Client: Which surface does this nanobody cover on its target, a bacterial OmpA family protein?

Target sequence: MELGLAGAKLTSSEIYTQLKASGHVSIYGIYFDFDKADIKPESEPTLREIAKFLKENPHIKLYVVGHTDNVGKLEYNMELSRRRAEAVVRELTEKYGISKDRLRAFGVGPLAPVSSNSTEEGRAKNRRVELVEQ

Starting nanobody: QVKLEESGGGLVQAGGSLRLSCAASGRTSLILAVGWFRQTPGKERELVAAIIFIGDRTHYADSVKGRFTISRDNAKSTVYLQMNSLKPEDTAVYYCAANDRRTGTLYWGPGTQVTVSS

Consultant: It covers a face of the target's sheet around Phe106, a helix bearing Leu74, Met78 and Arg82, and a loop including Val108 and Leu111. Numbering runs sequentially along each chain, without an antibody scheme. All structures and binding changes here are computed, not measured.

Client: The backbone of binder Thr103, in CDR3, hydrogen-bonds to target Arg82. Does threonine 103 to serine improve binding?

Consultant: No, predicted binding worsens, and the starting design remains the incumbent. The variant has no reliable placement. Threonine's methyl may help shape this version of the loop.

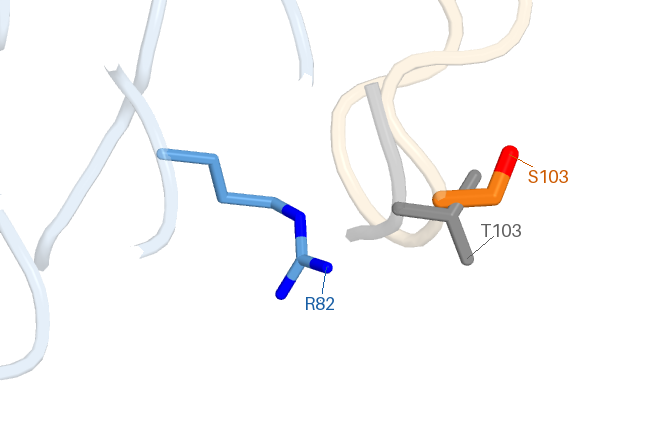
Threonine 103 to serine beside target Arg82, with the old side chain gray, the new one orange and target residues blue. Each close-up shows one of several predicted models, with close polar atoms joined by dashes; a bond that most other predictions lack is treated as absent in the text.

Client: Binder Leu106, in CDR3, rests against target Leu74, Glu75 and Met78. With leucine 106 to isoleucine, would it hold more firmly?

Consultant: No, less firmly by prediction, and its position becomes uncertain. Isoleucine is equally hydrophobic but branches nearer the backbone, which may fit this helix poorly.

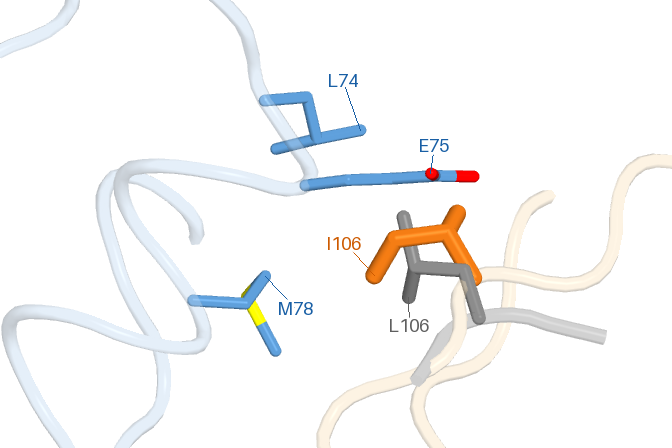
Leucine 106 to isoleucine, with target Leu74, Glu75 and Met78.

Client: Binder Gly104, in CDR3, grazes target Met78 and Arg82. Should I prioritize glycine 104 to glutamate?

Consultant: No, predicted binding falls sharply, with no dependable pose. Despite the positive arginine nearby, there may be too little room for glutamate.

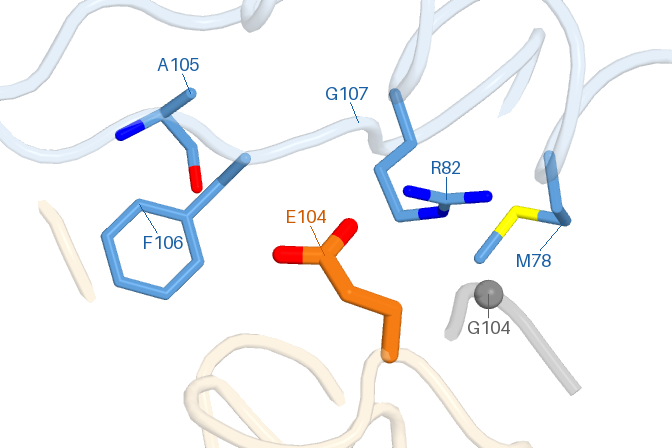
Glycine 104 to glutamate, with target Met78, Arg82, Ala105, Phe106 and Gly107.

Client: At that same lightly touching position, does glycine 104 to tyrosine compromise binding?

Consultant: Yes, severely in the model, which again cannot place the binder confidently. Both a charged and an aromatic residue fare badly, suggesting a size limit.

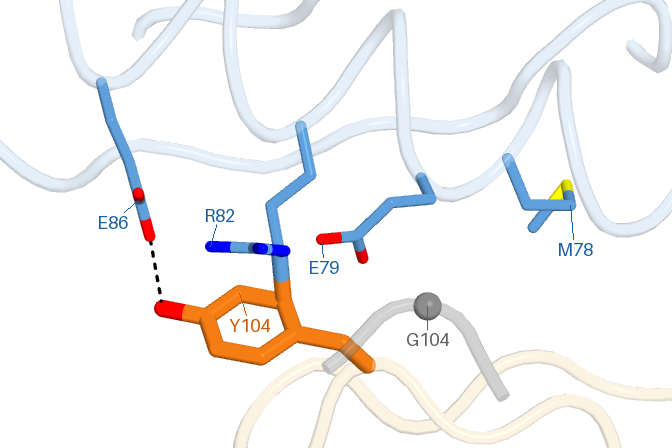
Glycine 104 to tyrosine, with target Met78, Glu79, Arg82 and Glu86.

Client: Binder Arg102, in CDR3, brushes target Arg82. With arginine 102 to aspartate, is binding less or more avid?

Consultant: More avid, by prediction, making this the incumbent. Aspartate also only brushes that arginine, while binder Asn99 gains a hydrogen bond to the backbone of target Gly107. Negative charge probably suits this positive patch better.

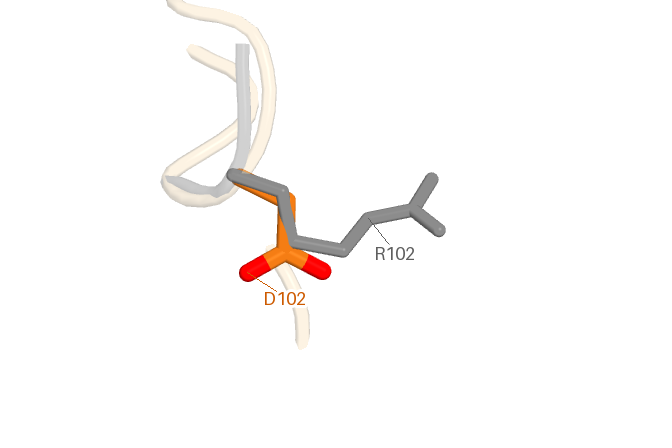
Arginine 102 to aspartate, with no target residue near enough to draw.

Client: Binder Ala33, in CDR1, skims target Leu111, and binder Thr103 has its backbone bond to target Arg82. Does alanine 33 to tyrosine with threonine 103 to leucine improve binding?

Consultant: No, predicted binding is far worse, and no clear arrangement emerges. Added bulk may crowd the interface, but neither substitution can be blamed individually.

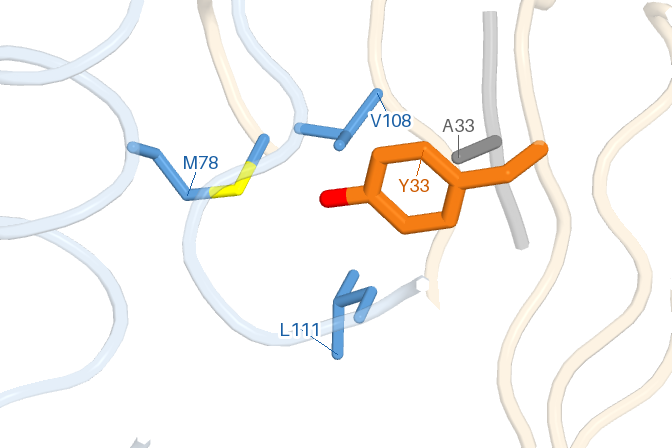
Alanine 33 to tyrosine, with target Met78, Val108 and Leu111.

Client: Binder Arg101, in CDR3, lies on target Phe106, near the like-charged target Arg104. Would arginine 101 to lysine give a firmer hold?

Consultant: Yes, a firmer predicted hold, and it joins Asp102 in the incumbent. Lysine keeps both the packing and the nearby like charge, while binder Ile54 loses contact with target Val132. These contacts don't explain the gain.

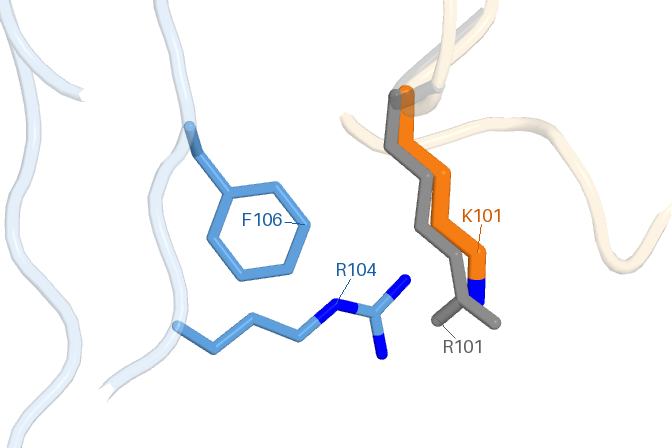
Arginine 101 to lysine, with target Arg104 and Phe106.

Client: Returning to binder Leu106, against target Leu74, Glu75 and Met78, should I prioritize leucine 106 to asparagine?

Consultant: No, expected binding drops steeply, and the pose is unresolved. A polar amide probably covers this greasy patch badly. Taken with isoleucine, it suggests that both shape and hydrophobicity matter.

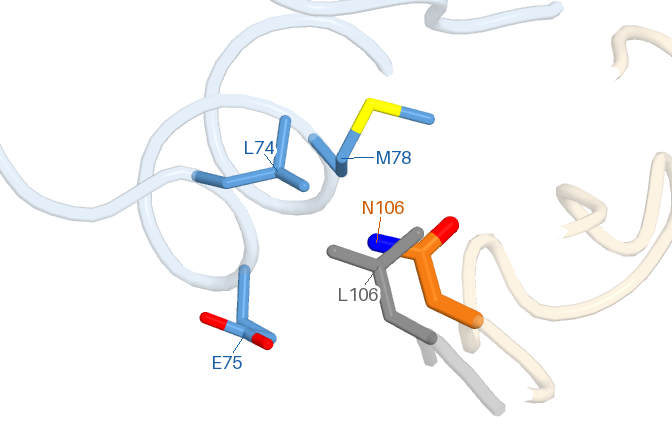
Leucine 106 to asparagine, with target Leu74, Glu75 and Met78.

Client: Binder His59, in CDR2, sits against target Pro113. Does histidine 59 to arginine compromise binding?

Consultant: Yes, predicted binding suffers greatly, without a trustworthy pose. A compact ring may nestle against proline better than a long, charged chain.

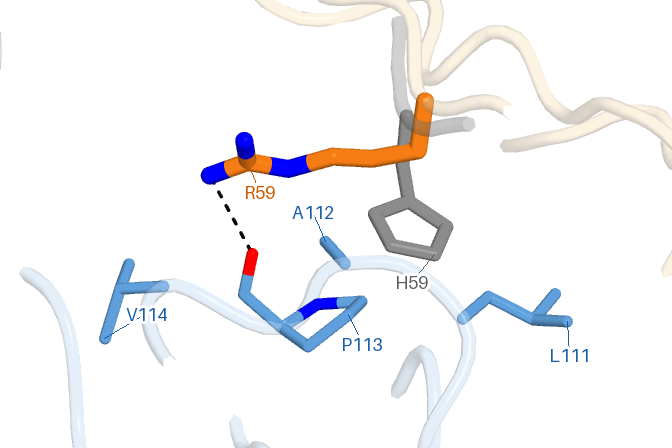
Histidine 59 to arginine, with target Leu111, Ala112, Pro113 and Val114.

Client: In the incumbent, binder Asp102 now forms a salt bridge with target Arg104. Is the aspartate 102 to phenylalanine variant less or more avid?

Consultant: Less avid in the model. Phenylalanine's backbone hydrogen-bonds to target Arg82, but the salt bridge goes. Aspartate outperforming both arginine and phenylalanine suggests that negative charge is valuable here.

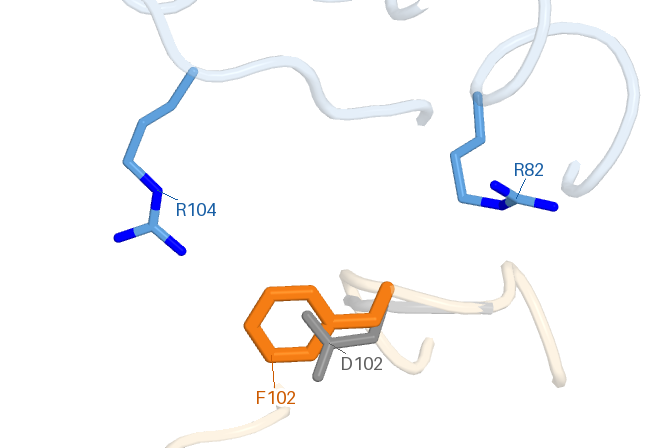
Aspartate 102 to phenylalanine, with target Arg82 and Arg104.

Client: Binder Gly55, in CDR2, has no lasting contact with the target. Does glycine 55 to aspartate improve binding?

Consultant: Yes, predicted binding improves greatly, so the incumbent takes it on. Aspartate only grazes target Val132, but binder Ile54 regains that valine and binder His59 packs against target Ala112. Binder Trp108 loses a hydrogen bond to target Glu75. The benefit may be indirect, through a better-seated CDR2.

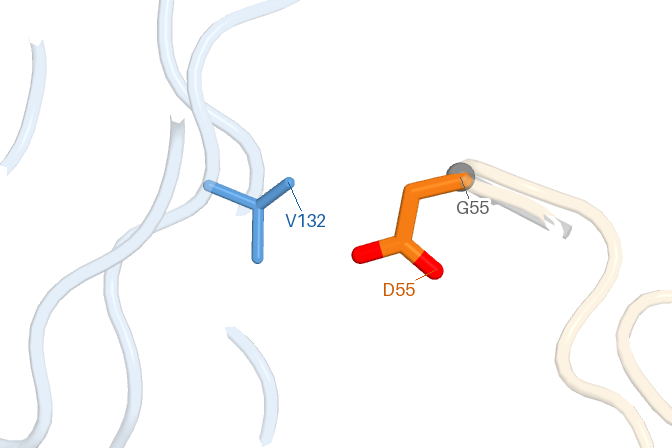
Glycine 55 to aspartate, with target Val132.

Client: Binder Asn99, in CDR3, contacts target Met78 and bonds to the backbone of target Gly107, while binder Gly104 grazes target Met78 and Arg82. Would asparagine 99 to alanine with glycine 104 to alanine hold more firmly?

Consultant: Yes, more firmly by prediction, and both enter the incumbent. Binder Ala99 gives up the hydrogen bond and only skims target Met78 and Leu111. Binder Ala104 packs against target Met78 and Arg82, and binder Lys101 is no longer close to target Arg104. A methyl may fit where glutamate and tyrosine seem too large, though the credit belongs to the pair.

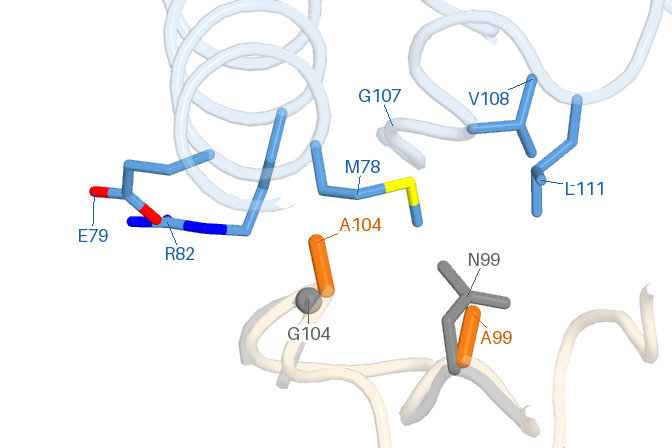
Glycine 104 to alanine and asparagine 99 to alanine, with target Met78, Glu79, Arg82, Gly107, Val108 and Leu111.

Client: Binder Leu32, in CDR1, covers target Phe106 and Val108. Should I prioritize leucine 32 to arginine?

Consultant: No, predicted binding falls a long way. Arginine keeps the phenylalanine contact but loses the valine, which binder Ile52 picks up. Binder Arg57 and Lys101 come near target Arg128 and Arg104 respectively, and contacts with target His24, Leu111 and Ala112 are lost. A charge on this hydrophobic patch probably unsettles the wider interface.

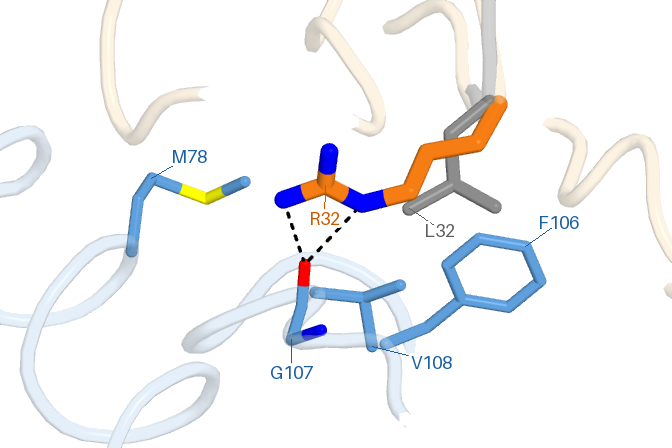
Leucine 32 to arginine, with target Met78, Phe106, Gly107 and Val108.

Client: Binder Ile54, in CDR2, lies across target Tyr63, Phe106 and Val132. Does isoleucine 54 to phenylalanine compromise binding?

Consultant: No, it roughly matches the incumbent in the model, and isoleucine stays. The ring also reaches target Val65, and binder Leu106 regains target Glu75. However, binder Arg57 leaves target His24 and nears target Arg128, while binder Phe37 loses target Leu111. Gains and losses may cancel.

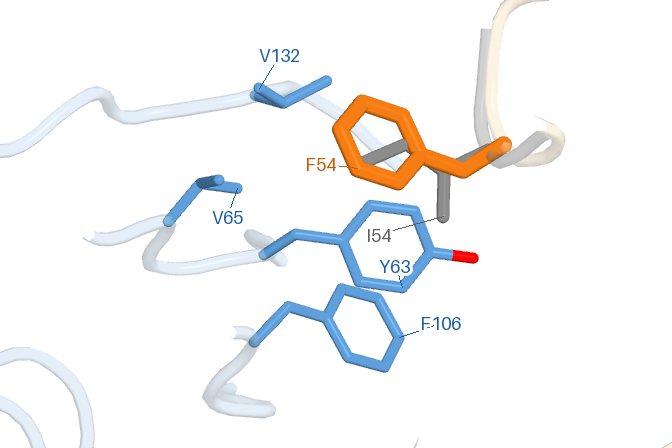
Isoleucine 54 to phenylalanine, with target Tyr63, Val65, Phe106 and Val132.

Client: Binder Thr103 still bonds through its backbone to target Arg82. In the present incumbent, does threonine 103 to serine make binding less or more avid?

Consultant: About equally avid, by prediction, so threonine stays. Serine loses that bond and lightly touches target Glu79 and Arg82. The same substitution hurts the starting design, so the intervening changes may make the loop less reliant on threonine.

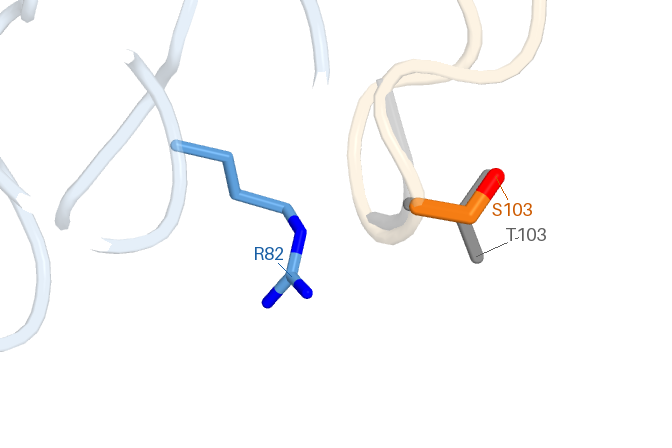
Threonine 103 to serine, with target Arg82.

Client: Binder Ala99 skims target Met78 and Leu111. Does alanine 99 to valine improve binding?

Consultant: No, it is predicted to be roughly neutral, and alanine stays. Valine packs against target Met78, but binder Phe37 loses target Leu111, possibly offsetting the gain.

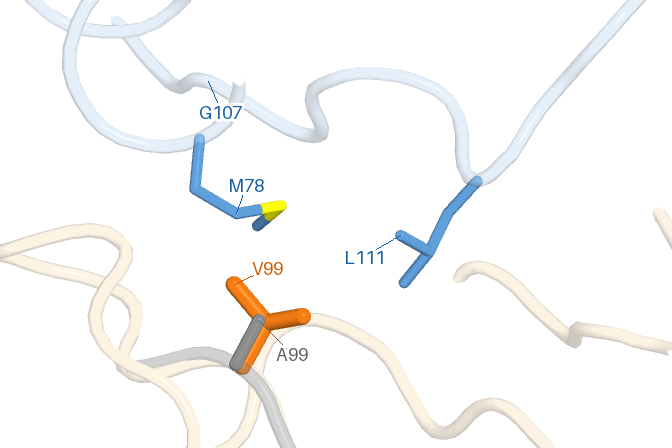
Alanine 99 to valine, with target Met78, Gly107 and Leu111.

Client: Which design is best overall?

Consultant: The incumbent carrying Asp55, Ala99, Lys101, Asp102 and Ala104. Its modelled interface is confident, and its predicted binding far exceeds that of the starting design.

Final nanobody: QVKLEESGGGLVQAGGSLRLSCAASGRTSLILAVGWFRQTPGKERELVAAIIFIDDRTHYADSVKGRFTISRDNAKSTVYLQMNSLKPEDTAVYYCAAADKDTATLYWGPGTQVTVSS

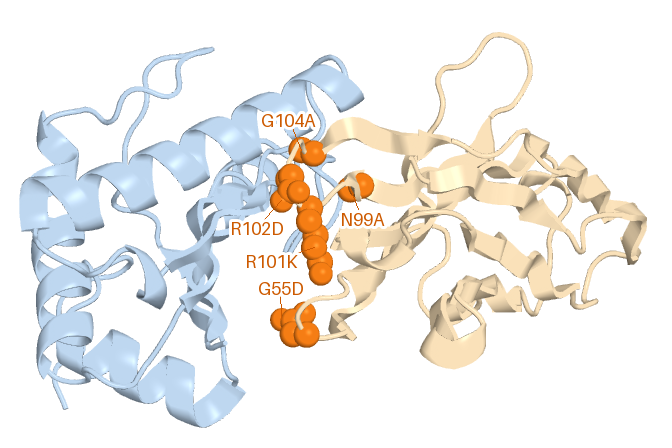
The whole final complex, with the target pale blue, the binder pale orange and side chains that differ from the start as orange spheres.

Client: What does this target want from a binder?

Consultant: The predictions favor hydrophobic cover with well-placed charges around it. Binder Leu32 covers target Phe106 and Val108, isoleucine or phenylalanine at binder position 54 covers the sheet, and binder Leu106 fits target Leu74 and Met78. Framework Phe37, Leu47 and Trp108, never varied here, add packing on target Leu74 or Leu111.

Around that core, they favor binder His59 against target Pro113, Asp102 opposite target Arg104, aspartate at 55, lysine over arginine at 101, and small side chains at 99 and 104. Binder Arg57, also never varied, forms a salt bridge with target Glu130.

They disfavor arginine at binder positions 32, 59 and 102, phenylalanine at 102, large residues at 104, isoleucine or asparagine at 106, and tyrosine at 33 combined with leucine at 103.